A phenylalanine at the start of a helix marked one end of the binding site on the target, a DUF433 domain-containing protein from Nitrospiria. From there the site ran across several leucines to a threonine and an aspartate, facing the second and third helices of a 69-residue minibinder. All structures and binding changes reported here were computed predictions, not experimental observations.

Target sequence: MDVFPGITMTPNICNGKPCVAGTTVDVATVVGILGIGKSFTDVQEALNLTYEQVLAALKYASYVTDHLPLRMPSGNSSHRTE

Starting binder sequence: SVEEIIANYQKEFPRKFEEFGGGKEETAVAGVGMLRNIFIKYRDTLSPEEKKEVMKFAFKLIIDLLESN

Folding the sequences together gives this model.
Amino acid sequence: MDVFPGITMTPNICNGKPCVAGTTVDVATVVGILGIGKSFTDVQEALNLTYEQVLAALKYASYVTDHLPLRMPSGNSSHRTE
Amino acid sequence: SVEEIIANYQKEFPRKFEEFGGGKEETAVAGVGMLRNIFIKYRDTLSPEEKKEVMKFAFKLIIDLLESN
Repeated sequence: MDVFPGITMTPNICNGKPCVAGTTVDVATVVGILGIGKSFTDVQEALNLTYEQVLAALKYASYVTDHLPLRMPSGNSSHRTE
Repeated sequence: SVEEIIANYQKEFPRKFEEFGGGKEETAVAGVGMLRNIFIKYRDTLSPEEKKEVMKFAFKLIIDLLESN
């Protein structure tokens, strides 16, 4: 089930990290590869992703930075259920 | 300072757009690359909150450009 358009969080696929739906490619991998200078085409070919999937990963990264902390500055980074 | 980093990013990002002849994808790649280089260069200087602020700003510019079709 998508937690964001085109992005899923499935415990057994990416250790629960946000991934491109229907793949095992996490958002951080997509962004990281673009960050070292690879083209959209390079990312798409290397990871078997469509343009829309790469865009979805970027949109999710933007959403996370705008709405949720990326990591806790202190204490454990473990997620609390309640 | 994080304000200077953001200001520089804001100046350089439109230059990349012109440099790539209005190429949104090429500009987006450059924008993500600029963000990565900032984190490498300032890894010991930027706090987690400052990294979040820089990332939030950069991705907003990148996504706004990609959606401006």

Each trial made substitutions in the template, the best binder up to that point, and was judged against it.

Trial 1 combined Arg36Pro and Leu66Gly. Binder Arg36 had rested against target Gly35 and Ile36, and binder Leu66 against target Phe40 and Leu55. Given this pair, the binder was predicted to bind worse. No reliable pose emerged. Proline may have distorted the second helix, and glycine may have left a hydrophobic patch uncovered.

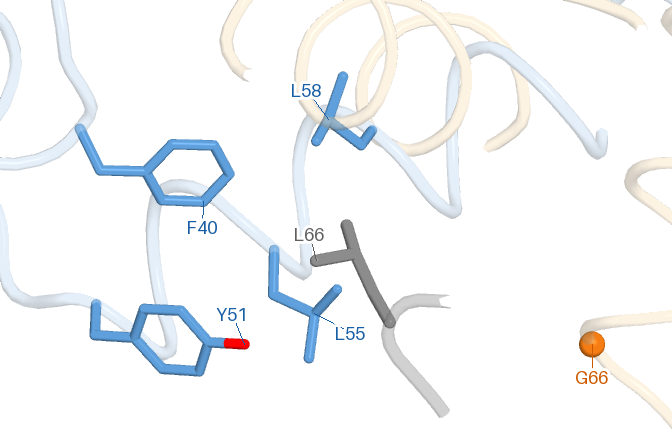
Leu66Gly, overlaid on the template's pose, with the old side chain gray, the new residue orange and target Phe40, Tyr51, Leu55 and Leu58 blue. Throughout, dashed lines are the polar contacts of just the one model drawn; a bond that most other predictions lack is treated as absent in the text.

Trial 2 made Leu66Trp alone, enlarging the side chain that met target Phe40 and Leu55. The substitution amounted to a downgrade in predicted binding. The binder could not be placed with confidence, which suggested that the indole was too bulky for a spot that accommodated leucine.

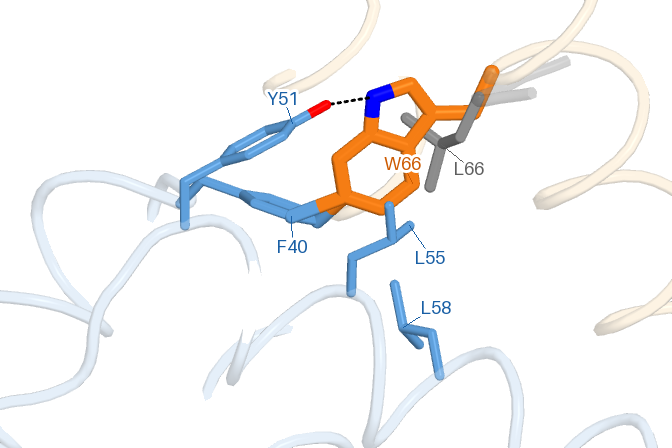
Leu66Trp beside target Phe40, Tyr51, Leu55 and Leu58.

Trial 3 introduced Val32Leu, Lys52Arg and Lys56Arg. The valine had contacted target Leu34 and Gly35, both lysines had touched target Thr65, and binder Lys56 had formed a salt bridge with target Asp66. Predicted affinity stood above the template's, and the variant replaced it. Binder Leu32 lay against target Leu34, as Val29 of the binder now did too. Binder Arg56 kept the salt bridge, while binder Arg52 only grazed target Thr65 and Pro69. Better burial of target Leu34 may have helped, but no substitution was isolated.

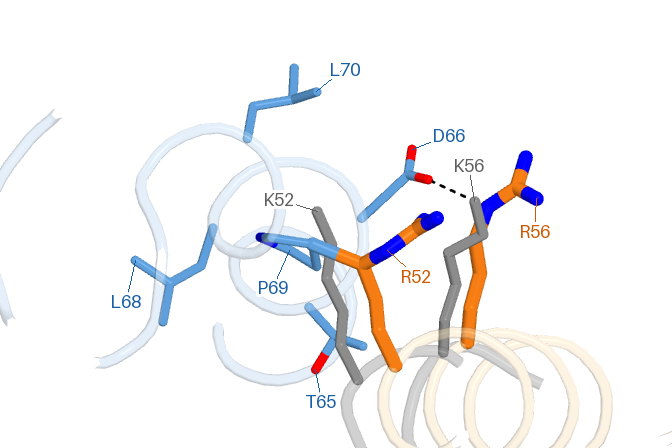
Lys52Arg and Lys56Arg with target Thr65, Asp66 and Pro69.

Trial 4 made Gly33Val in the second helix, where the glycine had scarcely reached target Gly35. The variant was computed to be affinity-enhancing and became the template. The valine brushed target Leu34 through Gly37, while binder Val29 lost its contact with target Leu34. Such light contacts explained little, though replacing a flexible glycine may also have steadied the helix.

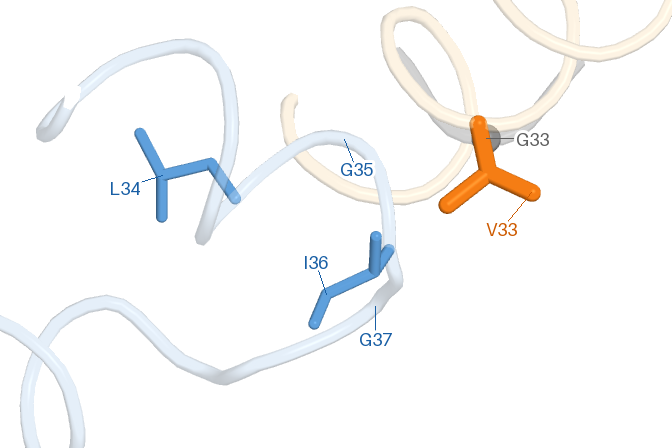
Gly33Val opposite target Leu34, Gly35, Ile36 and Gly37.

Trial 5 paired Arg52His with Met55Trp in the third helix. The arginine had skimmed target Thr65 and Leu68, and the methionine had leaned on target Thr65 and Leu70. With both acquired, the modelled complex was about as stable as before, and the template stayed. The histidine hydrogen-bonded to the backbone of target Thr65, and the tryptophan met target Thr65 and His79. This edge of the interface apparently had room for rings without rewarding them.

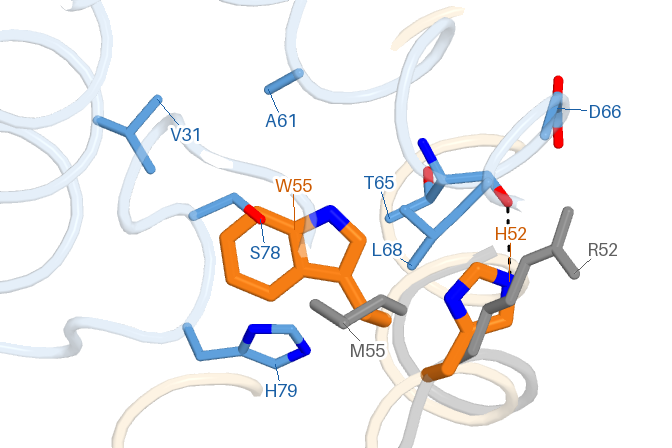
Arg52His and Met55Trp near target Thr65, Leu68 and His79.

Trial 6 comprised Glu25Tyr, Val29Tyr and Pro48Asp. The glutamate had lain against target Phe40 and Tyr51 and the valine against target Gly37 and Phe40, while the proline had no lasting contact. When these were introduced, the predicted complex was far weaker. Its geometry was uncertain, but two added rings plausibly crowded target Phe40.

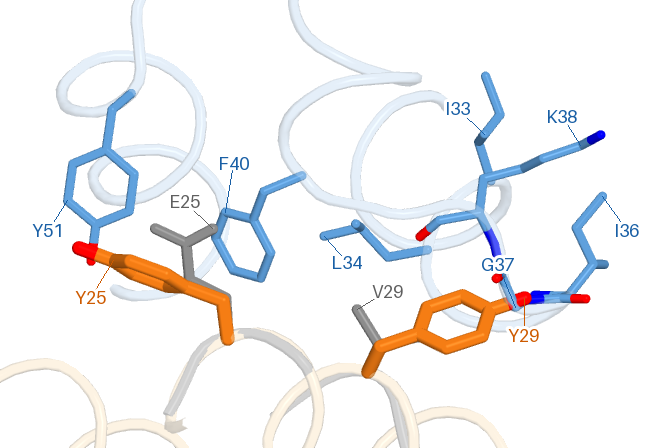
Val29Tyr and Glu25Tyr, overlaid on the template's pose, with target Gly37, Phe40 and Tyr51.

Trial 7 tested Pro48Ser, at a third-helix position without a regular partner on the target. Given serine, the binder was expected to bind much as before, and the substitution was not retained. Serine likewise made no persistent contact, consistent with a position outside the interface.

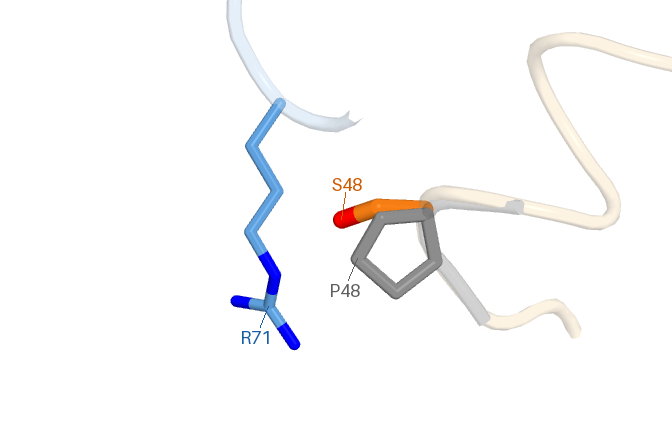
Pro48Ser with target Arg71.

Trial 8 joined Glu25Thr, at a contact with target Phe40 and Tyr51, to Arg52His, at a light contact with target Thr65 and Leu68. The pair counted as roughly neutral for predicted binding and was set aside. The threonine kept only target Phe40, while the histidine touched target Thr65 and Leu70 and hydrogen-bonded to the former's backbone. Either both positions were tolerant or a loss offset a gain.

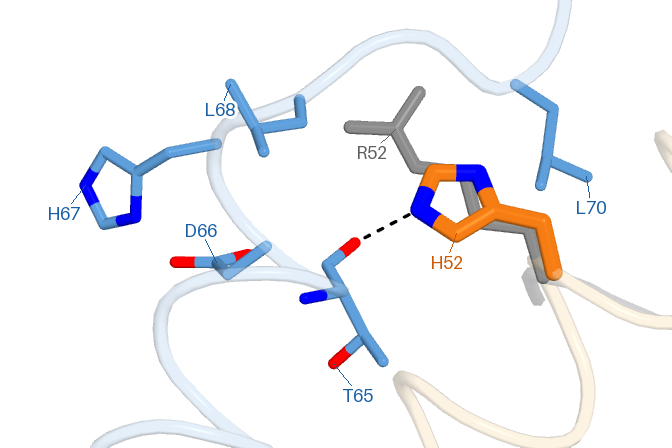
Arg52His beside target Thr65, Leu68 and Leu70.

Trial 9 combined Val29Lys and Phe59Ile. The valine had contacted target Gly37 and Phe40, and the phenylalanine had covered target Ala61, Ser62 and Thr65. Computed affinity fell far below the template's. No dependable pose was obtained. A charge beside target Phe40, the loss of the binder's aromatic ring, or both could have been responsible.

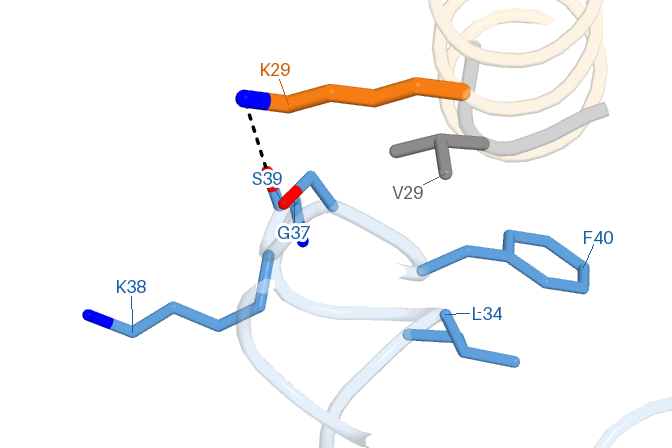
Val29Lys near target Gly37, Lys38 and Phe40.

Trial 10 made Val33Leu and Leu66Gly. The valine had lightly touched target Leu34 through Gly37, and the leucine had sat against target Phe40 and Leu55. The prediction classed the variant as strongly affinity-lowering. Its placement was unresolved. As in trial 1, glycine probably removed useful hydrophobic packing, although the larger side chain at binder position 33 may have contributed.

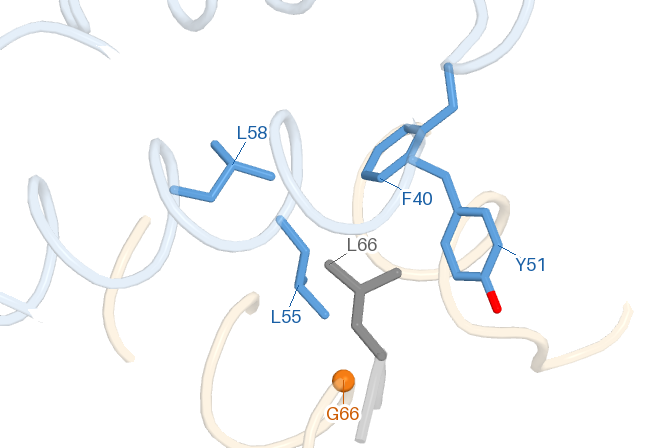
Leu66Gly facing target Phe40, Tyr51, Leu55 and Leu58.

Trial 11 introduced Phe59His and Ile63Leu on adjacent turns of the third helix. The phenylalanine had met target Ala61, Ser62 and Thr65, and the isoleucine target Leu58 and Lys59. With both in place, the modelled complex was far less stable. No trustworthy arrangement was found. The smaller, more polar histidine may have covered the target helix poorly, or leucine's different branching may have fitted badly.

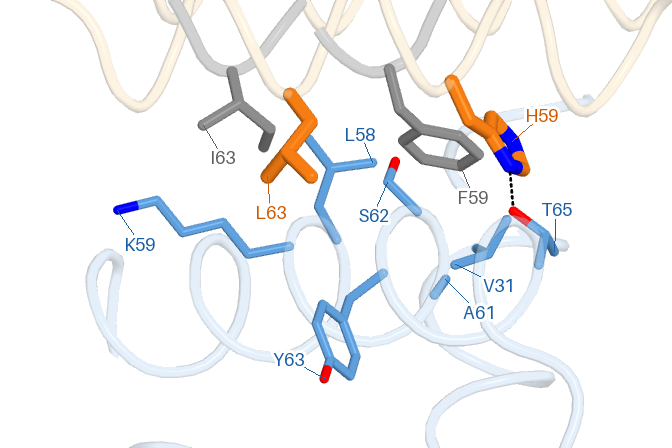
Phe59His and Ile63Leu with target Leu58, Lys59, Ala61, Ser62 and Thr65.

Trial 12 paired Arg36Gln, at a contact with target Ile36, with Lys51Asp, at a position lacking sustained contact. Once they were introduced, the predicted complex was much weaker. Without a credible pose, contacts could not explain this. The loss of arginine's long side chain or the shift toward negative charge might have mattered.

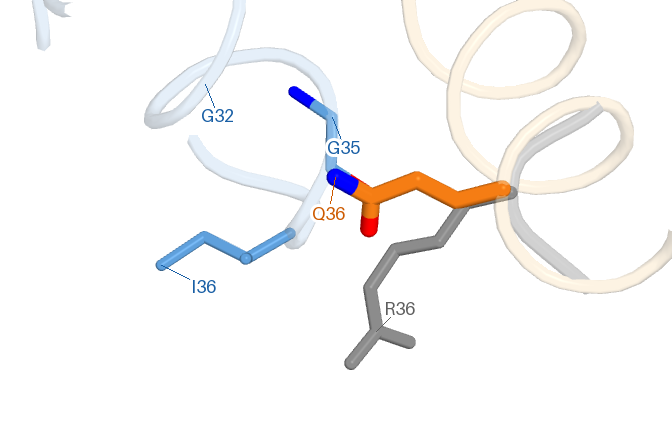
Arg36Gln near target Gly32, Gly35 and Ile36.

Trial 13 combined Lys51Asn and Phe59Gln. Only the phenylalanine had consistently engaged the target, at Ala61, Ser62 and Thr65. Given these substitutions, the binder was predicted to bind far worse. Its pose was uncertain, and a flexible polar amide was presumably a poor replacement for a flat hydrophobic ring.

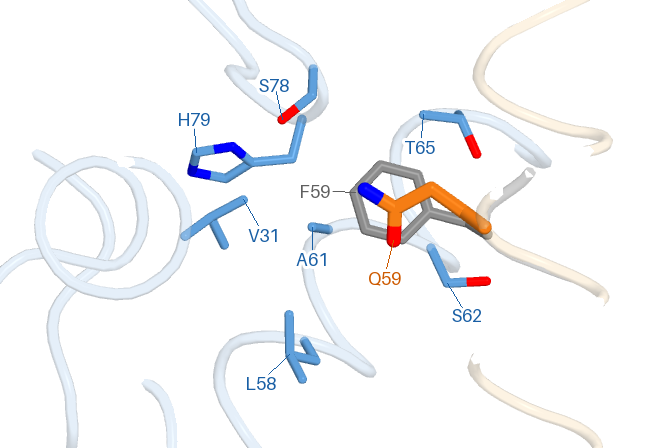
Phe59Gln, overlaid on the template's pose, with target Val31, Ala61, Ser62 and Thr65.

Trial 14 comprised Phe39Leu, Met55Ala and Asn69Asp. Of the old residues, only the methionine had regular partners, target Thr65 and Leu70. The set was about neutral for predicted binding and was not carried forward. The leucine reached target His79, the alanine grazed target Thr65 and His79, and the aspartate stayed unengaged. Binder Leu32 gained target Leu58, and binder Arg52 hydrogen-bonded to the backbone of target Leu68, possibly compensating for the lost methionine.

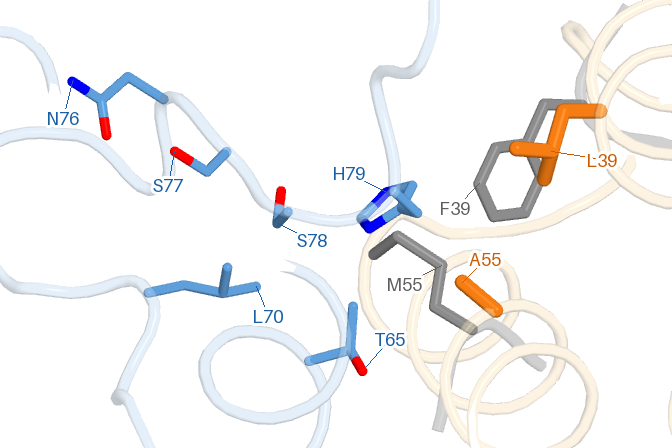
Met55Ala and Phe39Leu near target Thr65, Leu70 and His79.

Trial 15 coupled Phe39Leu with Ile63Val. The phenylalanine had no stable contact, whereas the isoleucine had rested on target Leu58 and Lys59. Predicted affinity rose above the template's, and both substitutions were kept. The valine preserved both contacts, and the leucine met target Glu82. Binder Leu32 also gained target Leu58, and binder Phe59 gained target Val31. The smaller valine may have let the helices settle closer, though it was not tested alone.

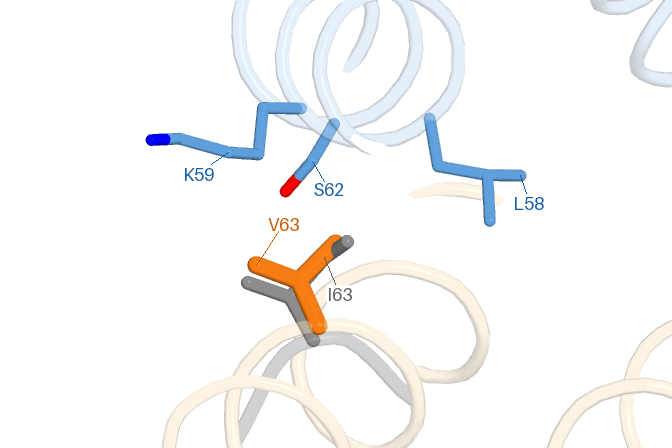
Ile63Val beside target Leu58, Lys59 and Ser62.

Trial 16 introduced Arg36Tyr, Met55Thr and Phe59Ile. The arginine had touched target Ile36, the methionine target Thr65, and the phenylalanine target Val31, Ala61, Ser62 and Thr65. The variant was computed to be sharply affinity-lowering. It could not be positioned reliably, perhaps because shorter, branched residues on the third helix no longer covered the surface around target Thr65.

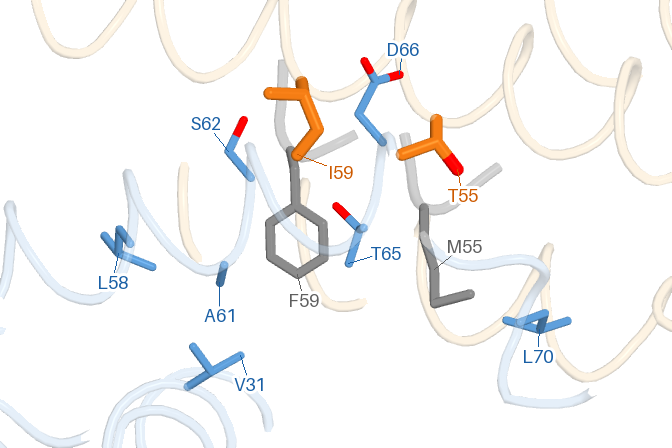
Phe59Ile and Met55Thr with target Val31, Ala61, Ser62 and Thr65.

Trial 17 made Val33His and Arg36Tyr, replacing residues that had lain on target Gly35 and Ile36, respectively. With this pair, the complex was expected to be far less stable. No clear pose resulted, and the rings may have been too bulky for the end of that target helix.

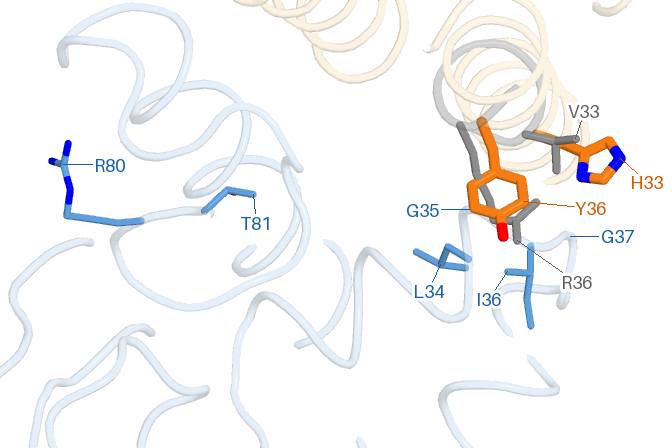
Arg36Tyr and Val33His opposite target Leu34, Gly35, Ile36 and Gly37.

Trial 18 combined Tyr42Asn in the second helix with Phe57Val in the third, where neither ring had made lasting contact with the target. When both were introduced, the predicted complex was tighter, and the variant became the template. Neither new residue engaged the target, and binder Arg56 lost its salt bridge to target Asp66, so the contacts did not account for the gain.

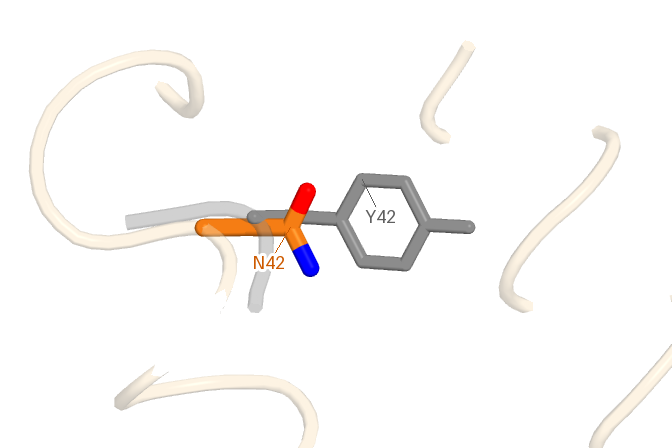
Tyr42Asn, with no target residue near enough to be drawn.

Trial 19 paired Glu25Asp with Phe59Ile. The glutamate had contacted target Phe40 and Tyr51, and the phenylalanine target Val31, Ala61, Ser62 and Thr65. Given both, the binder was predicted to bind far worse. The aspartate kept both partners and added a hydrogen bond to target Tyr51, and binder Arg52 gained packing against target Leu68. However, the isoleucine reached only target Ala61 and Ser62, and binder Leu32 lost target Leu58. Removal of the ring therefore seemed the likelier cause.

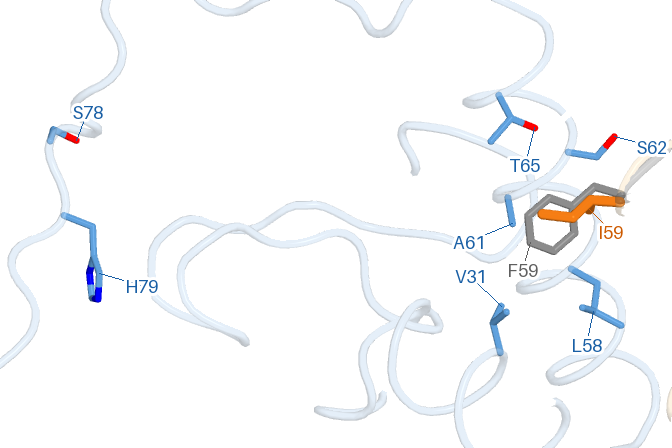
Phe59Ile near target Val31, Leu58, Ala61, Ser62 and Thr65.

The best design was the variant from trial 18, which was predicted to bind far better than the start. It carried Val32Leu, Gly33Val, Phe39Leu, Tyr42Asn, Lys52Arg, Lys56Arg, Phe57Val and Ile63Val.

Final binder sequence: SVEEIIANYQKEFPRKFEEFGGGKEETAVAGLVMLRNILIKNRDTLSPEEKREVMRVAFKLIVDLLESN

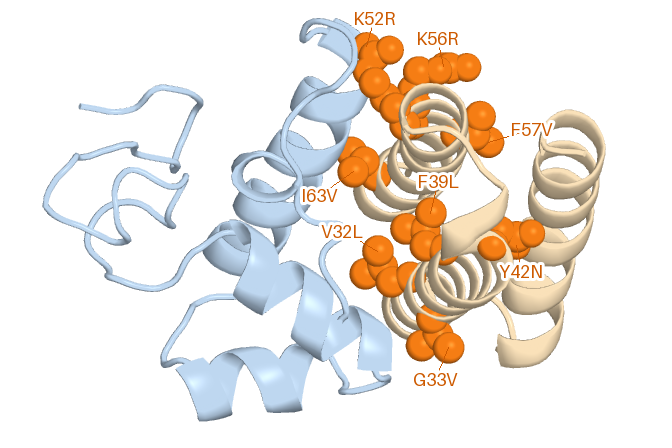
The final complex, with the target pale blue, the binder pale orange and side chains that differ from the start as orange spheres.

Overall, the predictions favored a closely fitted, largely hydrophobic face on the binder. On the third helix, this meant phenylalanine at position 59 across target Val31, Ala61, Ser62 and Thr65, valine at 63 against target Leu58 and Lys59, and leucine at 66 against target Phe40 and Leu55. On the second, it meant small nonpolar residues at 28 and 29 beside target Phe40, leucine at 32 on target Leu34 and Leu58, valine over glycine at 33, and arginine at 36 along target Ile36. At the margins, binder Glu67 formed a salt bridge with target Lys59, and binder Arg52 hydrogen-bonded to the target backbone. Binder positions 25, 48, 52 and 55 tolerated some variation.

The predictions disfavored every variant lacking binder Phe59, Arg36 or Val29, as well as those with leucine or histidine at 33 or glycine at 66, although each of these came with other substitutions. Tryptophan at 66 was disfavored on its own. The pattern argued against giving up the central aromatic ring, or crowding or uncovering the surface around target Phe40.